Side-chain replacements in an antibody Fv against an archaeal transcriptional regulator

The target was a winged helix-turn-helix transcriptional regulator from Candidatus Aenigmatarchaeota archaeon.

Target sequence: MDWEKYGFVTVSKVRKNILISLNKRPRLPSELANGLKMDKSQVSRALKELEEMGLIECLAPKHRKGRVYGLTNNGRNIMLKLK

Starting Fv, with heavy (HC) and light (LC) chains each numbered sequentially: VH: QVQLQQSGAELVKPGASVKLSCKASGYDFTNIEIQWVKQRPGQGLEWIGEIWLSEGDANYNQKFKGKATLTVDTSSSTAYMQLSSLTSEDSAVYYCANWYANTYYWGQGTTLTVSS VL: DVVMTQTPLSLPVSLGDQASISCRSSQSLLGSNGLNYFHWYLQKPGQSPKLLIYKASYRASGVPDRFSGSGSGTDFTLKISRVEAEDLGVYFCSQGFSKADTFGGGTKLEIK

Computed backbone of the complex, before any changes:
Amino acid sequence: MDWEKYGFVTVSKVRKNILISLNKRPRLPSELANGLKMDKSQVSRALKELEEMGLIECLAPKHRKGRVYGLTNNGRNIMLKLK
Amino acid sequence: QVQLQQSGAELVKPGASVKLSCKASGYDFTNIEIQWVKQRPGQGLEWIGEIWLSEGDANYNQKFKGKATLTVDTSSSTAYMQLSSLTSEDSAVYYCANWYANTYYWGQGTTLTVSS
Amino acid sequence: DVVMTQTPLSLPVSLGDQASISCRSSQSLLGSNGLNYFHWYLQKPGQSPKLLIYKASYRASGVPDRFSGSGSGTDFTLKISRVEAEDLGVYFCSQGFSKADTFGGGTKLEIK
């Protein structure tokens, strides 16, 4: 597995918690901010970083408004390694 | 060993409130998200909502807004669900659970009986 | 709400039989990420539900390979290649794509 991406996630509580939350279901940035009790700019920054690393992507589901995020296959693989 | 230990069975009268608890132990990581699920006798499962054991706001199924209130005590690793204005429709087994990676940890369930 | 319709409601079997359970969702559960936010659970008598299959086709930790999940979008199937006594109980499907999870009504797998 890509150990660079693993380390990128595990050194940040925010990135780790976002991946854990997205493993359960796709979420809006506002839902992540609310559930994790975080500033929206902090969440937005972490989402951008995770997306640039190829661990999450924006989904465009028909029945949900806005830009919902979900794991990529790489993001799911990292999740399977988290303890 | 990873466990979600739920509070004991409750017998309550209609119109009252009850507070159910879910204590997390044995986890190797510092933060988990607790899911709450209702199961009426002989019926399916209903997702109520979720809350992080760290400080955070709950996310609710719209059907349970006003009925359920999720809170946490981070220092004791305990999640709580308060059910208000109880009716016979609230009689059920209530589970807490935590989904992590490819494993879903469930508490043993708390039976709530609402009876006059 | 995303409605999950499970069939059959009851599935009587003999031990060693192949069993097949279907679940249909009212909306597609397939994300543009290629993942189906669809799961299968088993609840044995007197126990909490346990995750069997997640994301339509991945076996959860400790689940034997006689369990397999297939399907995508709106139509999903759970198969048990050779039913054993420990497989008896109620099977539920669920979706986790929308803001709130919803579950199928259950399929009771029981001895003929």

All structures and outcomes here were computed predictions rather than measurements.

In trial 1, with HC Tyr100 to Ser, LC Phe97 to His and LC Asp101 to Ile, the binder was expected to bind far less tightly than its parent, the best design so far. HC Tyr100 had rested against target Ile20, Leu82 and Lys83, LC Phe97 against target Pro26, Pro61 and His63, and LC Asp101 had formed salt bridges with target Lys24 and Arg25. The variant could not be placed reliably, and no single replacement could be blamed.

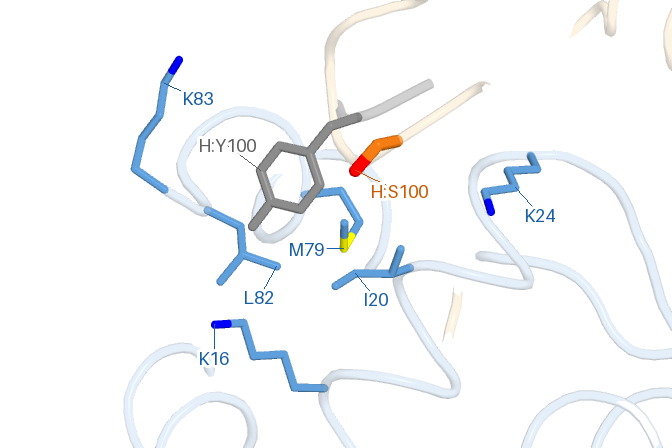
HC Tyr100 (gray) to Ser (orange), with target residues including Ile20, Leu82 and Lys83 in blue. In every panel, a dashed line is a polar contact in that particular model; only those that persist from model to model count as bonds in the text.

Trial 2 combined HC Asp57 to Tyr with LC Tyr37 to Ser, and the predicted effect on binding was strongly unfavorable. In the parent, HC Asp57 paired with target Lys37, while LC Tyr37 in CDR-L1 lay against target Arg25 and Pro26. Losing either the charge or the ring could have mattered, but no dependable model of the complex emerged. The starting design remained the parent.

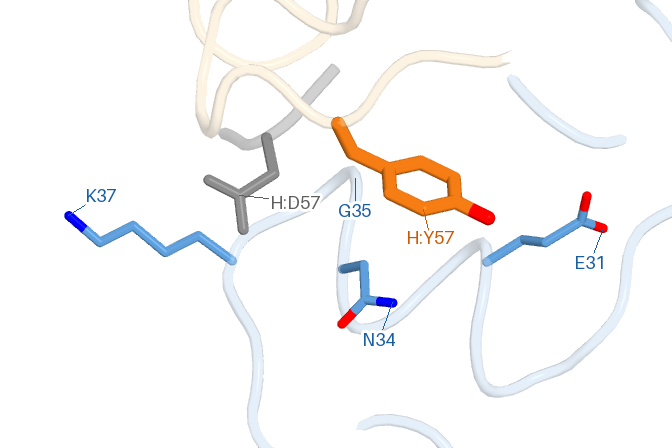
HC Asp57 to Tyr, with target Glu31, Asn34, Gly35 and Lys37.

Trial 3 brought HC Phe29 to Tyr, HC Glu55 to Ser and LC Gly31 to Ser, and the modelled affinity was higher than the parent's. In CDR-H2, HC Glu55 had only grazed the target, whereas serine hydrogen-bonded to the backbone of target Asn34 and Gly35, suggesting that a short hydroxyl side chain suited this helix end. The ring at HC 29 moved from target Lys83 to Ile20, and LC Ser31 brushed target Leu59. Their contributions were not separated, and all three were carried forward.

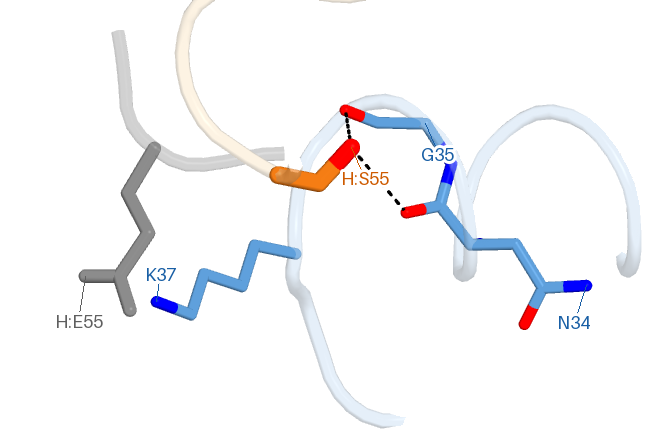
HC Glu55 to Ser, with target Asn34, Gly35 and Lys37.

Trial 4 examined HC Trp52 to Tyr with HC Asn102 to Asp, and the result was a predicted gain in binding. HC Tyr52 kept tryptophan's contacts with target Gly35 and Leu36 and added a hydrogen bond to Ser21. In CDR-H3, HC Asp102 stayed against target Leu80 and formed a salt bridge with Lys83. Adding polar bonds without giving up packing plausibly explained the gain, and both replacements entered the parent.

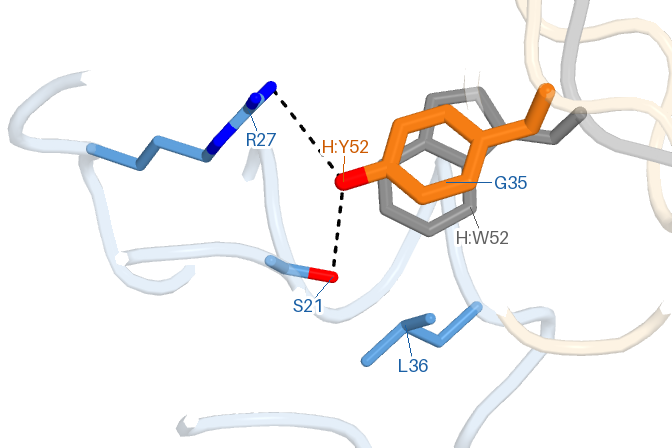
HC Trp52 to Tyr, with target Ser21, Arg27, Gly35 and Leu36.

In trial 5, HC Asn31 to His, HC Tyr100 to Ile and LC Ser61 to Pro were predicted to make the binder stick less tightly. HC Ile100 lost tyrosine's contacts with target Ile20 and Lys83, perhaps because the shorter, branched side chain could not span them. HC His31 hydrogen-bonded to target Asn17 but also left Ile20, and LC Pro61 gave up a faint contact with target Lys83. None was kept.

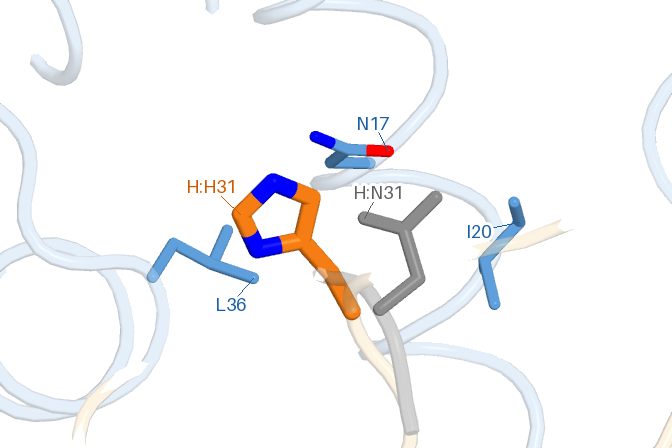
HC Asn31 to His, with target Asn17, Ile20 and Leu36.

With HC Glu50 to Ile alone, in trial 6, the binder was expected to bind far less tightly. This CDR-H2 glutamate had formed salt bridges with target Arg25 and Arg27. Isoleucine merely skimmed target Lys24, and HC Tyr52 lost its bond to target Ser21. New CDR-H1 contacts with target Lys16 and Asn17 did not compensate. The basic loop apparently needed an acidic partner here, and glutamate stayed.

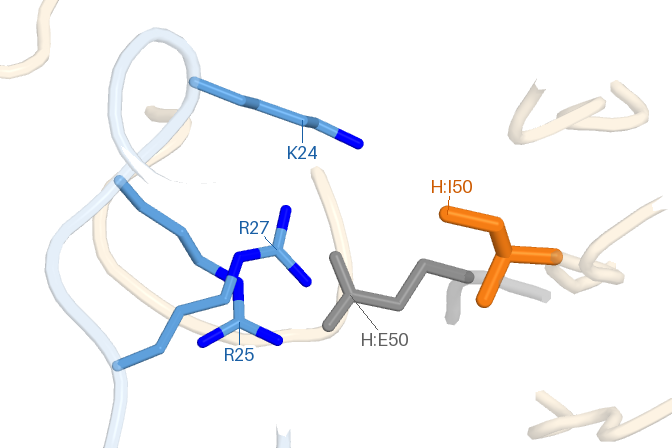
HC Glu50 to Ile, with target Lys24, Arg25 and Arg27.

Trial 7 changed the framework residue LC Tyr54 to Leu, and the computed effect on binding was unfavorable. Tyrosine had only lightly touched target Arg76 and Leu80, and leucine made no lasting contact. HC Asp102 and HC Thr103 also lost their bonds to target Lys83, so the ring may have helped position CDR-H3. Tyrosine was retained.

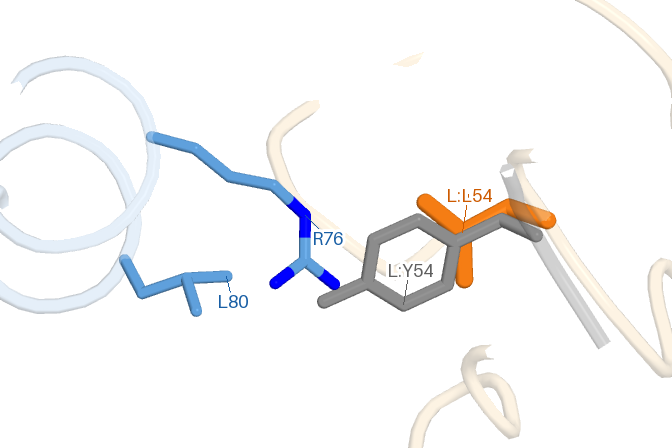
LC Tyr54 to Leu, with target Arg76 and Leu80.

Trial 8 brought HC Thr30 to Gln, LC Asn33 to His and LC Tyr37 to Gln, and the modelled affinity was far lower than the parent's. LC Gln37 lost the ring's contacts with target Arg25 and Pro26, LC His33 lost a hydrogen bond to the backbone of target Leu71, and HC 30 stayed peripheral. The whole binder shifted, and the set was dropped. As in trial 2, a large loss accompanied removal of the LC 37 ring, though neither trial isolated it.

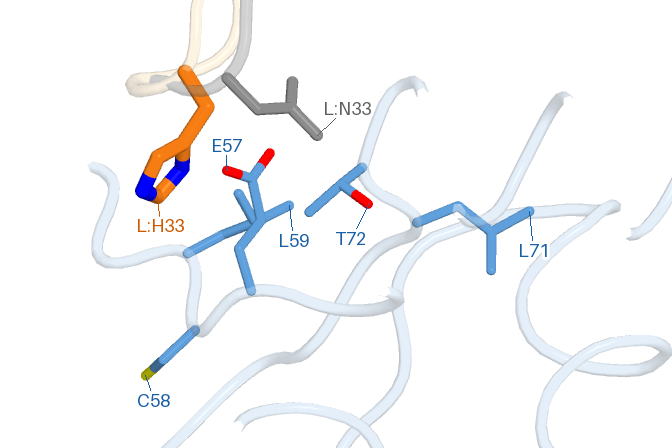
LC Asn33 to His, with target Glu57, Leu59, Leu71 and Thr72.

Trial 9 examined HC Asp57 to Glu with HC Asp102 to Asn, and the result was a predicted loss in binding. HC Glu57 met target Asn34 and Gly35 as aspartate had. Neutral HC Asn102 lost the salt bridge to target Lys83, and its CDR-H3 neighbors also let go of that lysine, making this reversion the likelier cause. The parent was unchanged.

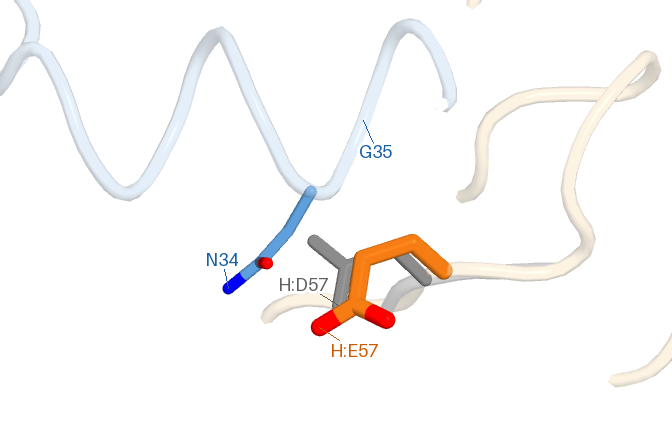
HC Asp57 to Glu, with target Asn34 and Gly35.

In trial 10, HC Ser55 to Arg was predicted to make the binder stick less tightly. Serine's hydrogen bond to the backbone of target Gly35 disappeared, and arginine hardly met target Lys37. A long, positive side chain was probably ill suited beside that lysine, and serine stayed.

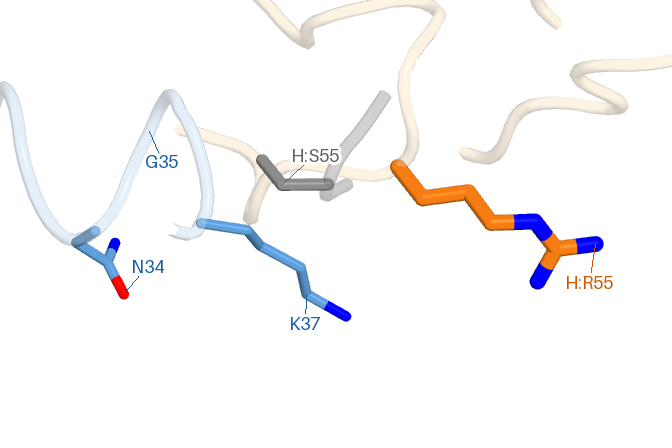
HC Ser55 to Arg, with target Asn34, Gly35 and Lys37.

With LC Gly96 to Thr, in trial 11, the binder was expected to bind more tightly. This CDR-L3 glycine had scarcely reached the target's basic loop. Threonine settled against target Lys24 and hydrogen-bonded to its backbone, while HC Gln35, HC Glu50 and LC Tyr37 gained interactions with the same lysine. It seemed to fill unused space around that residue, and it joined the parent.

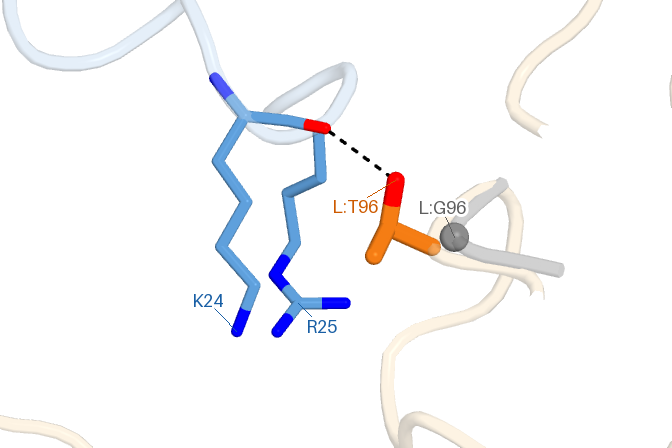
LC Gly96 to Thr, with target Lys24 and Arg25.

Trial 12 combined HC Glu50 to Asp, HC Asp102 to Ser and LC Tyr58 to Gln, and the predicted effect on binding was roughly null. The shorter HC Asp50 paired with target Lys24 but no longer with Arg25 or Arg27. HC Ser102 lost the bridge to target Lys83, and LC Gln58 traded target Asn73 and Arg76 for Leu80. New contacts, including those of HC Tyr100 with target Lys16, may have offset these losses. The set was not adopted, but it suggested that those salt bridges were not indispensable.

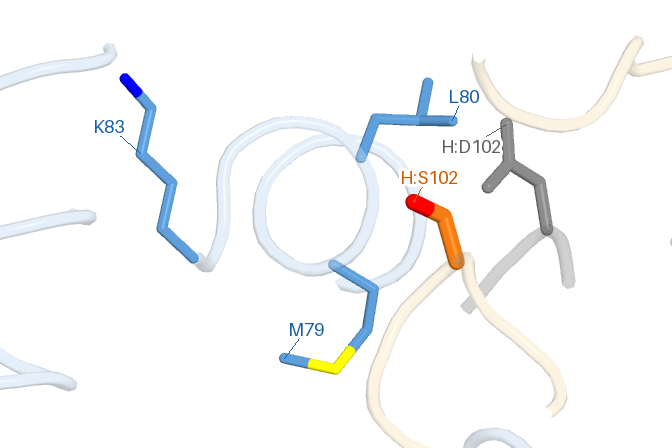
HC Asp102 to Ser, with target Met79, Leu80 and Lys83.

Trial 13 changed LC Ser32 to Asn, and the modelled affinity was about the same as the parent's. Asparagine turned a glancing contact into a hydrogen bond to the backbone of target Cys58, but LC Asn33 left target Leu59 and HC Glu50 lost its bridge to target Lys24. The exchange appeared even, and serine stayed.

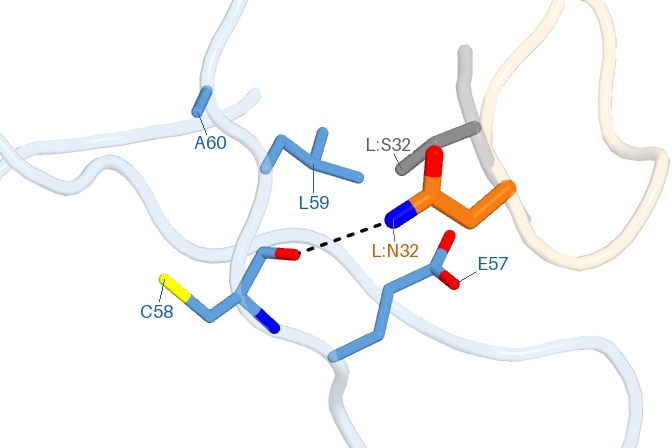
LC Ser32 to Asn, with target Glu57, Cys58, Leu59 and Ala60.

Trial 14 examined HC Tyr100 to Phe with LC Asn33 to Ser, and the result was a predicted gain in binding. HC Phe100 kept target Ile20, Met79 and Lys83 and added Leu82, consistent with a largely nonpolar patch preferring a ring without a hydroxyl. LC Ser33 preserved the bond to the backbone of target Leu71 and exchanged Leu59 for Thr72. The gain came even though HC Glu50 lost its bridges to target Lys24 and Arg25. Both replacements were carried forward, with the credit shared.

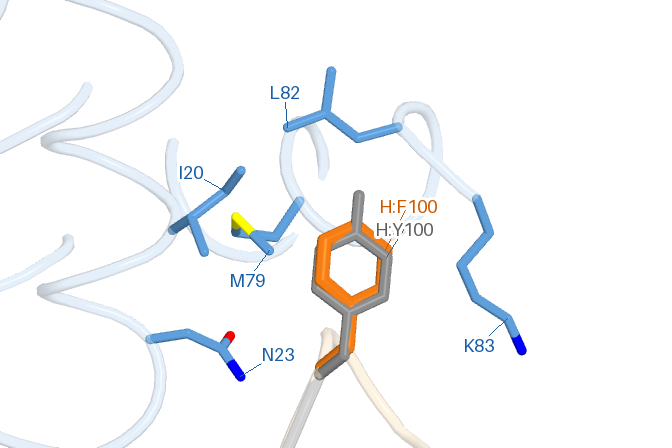
HC Tyr100 to Phe, with target Ile20, Met79, Leu82 and Lys83.

In trial 15, HC Gln35 to Ser, HC Asp57 to Phe and LC Leu35 to Val were predicted to leave the binder sticking much as before. HC Ser35 still hydrogen-bonded to target Lys24, HC Phe57 additionally reached target Glu31, and the smaller LC Val35 kept target Thr72 but lost Leu71 and Asn73. None was adopted. Tolerance of a ring at HC 57 pointed further toward LC 37 as the problem in trial 2.

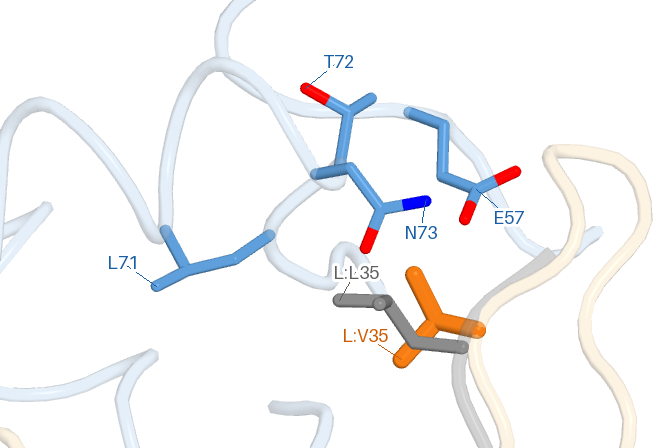
LC Leu35 to Val, with target Glu57, Leu71, Thr72 and Asn73.

With LC Tyr37 to Trp and LC Tyr58 to His, in trial 16, the binder was expected to bind about as tightly as the parent. LC Trp37 still covered target Lys24, Arg25 and Pro26, and it lay against Gly70 and Leu71 in place of tyrosine's hydrogen bond to the Leu71 backbone. LC His58 moved a hydrogen bond from target Asn73 to Arg76. Other aromatic rings seemed acceptable at both positions, but the parent stood.

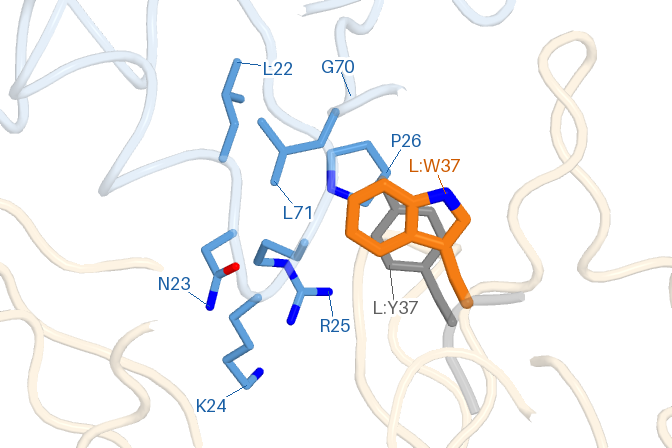
LC Tyr37 to Trp, with target Lys24, Arg25, Pro26, Gly70 and Leu71.

The best design came from trial 14 and was predicted to bind far better than the start. It carried HC Tyr29, Tyr52, Ser55, Phe100 and Asp102, together with LC Ser31, Ser33 and Thr96.

Final sequence: VH: QVQLQQSGAELVKPGASVKLSCKASGYDYTNIEIQWVKQRPGQGLEWIGEIYLSSGDANYNQKFKGKATLTVDTSSSTAYMQLSSLTSEDSAVYYCANWFADTYYWGQGTTLTVSS VL: DVVMTQTPLSLPVSLGDQASISCRSSQSLLSSSGLNYFHWYLQKPGQSPKLLIYKASYRASGVPDRFSGSGSGTDFTLKISRVEAEDLGVYFCSQTFSKADTFGGGTKLEIK

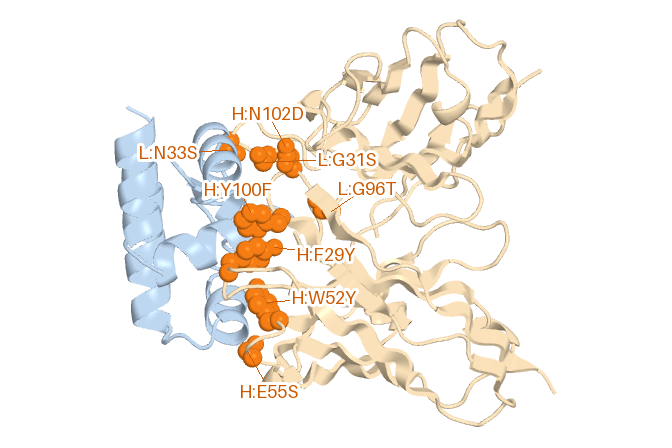
The final complex, with the target pale blue, the binder pale orange and the side chains that differ from the start as orange spheres.

The predictions favored surrounding the target's loop from Lys24 to Arg27 with acids at HC 50 and LC 101, threonine at LC 96 and an aromatic ring at LC 37. Against target Ile20 and the stretch from Met79 to Lys83, they favored phenylalanine at HC 100, support from LC Tyr54 and, less strictly, aspartate at HC 102. Serines at HC 55 and LC 33 suited the target's backbone at Gly35 and Leu71, and HC Tyr52 suited target Ser21. Single replacements argued against isoleucine at HC 50, arginine at HC 55 and leucine at LC 54. Removing the ring at HC 100 or LC 37 also accompanied weaker predicted binding every time, although always alongside other replacements.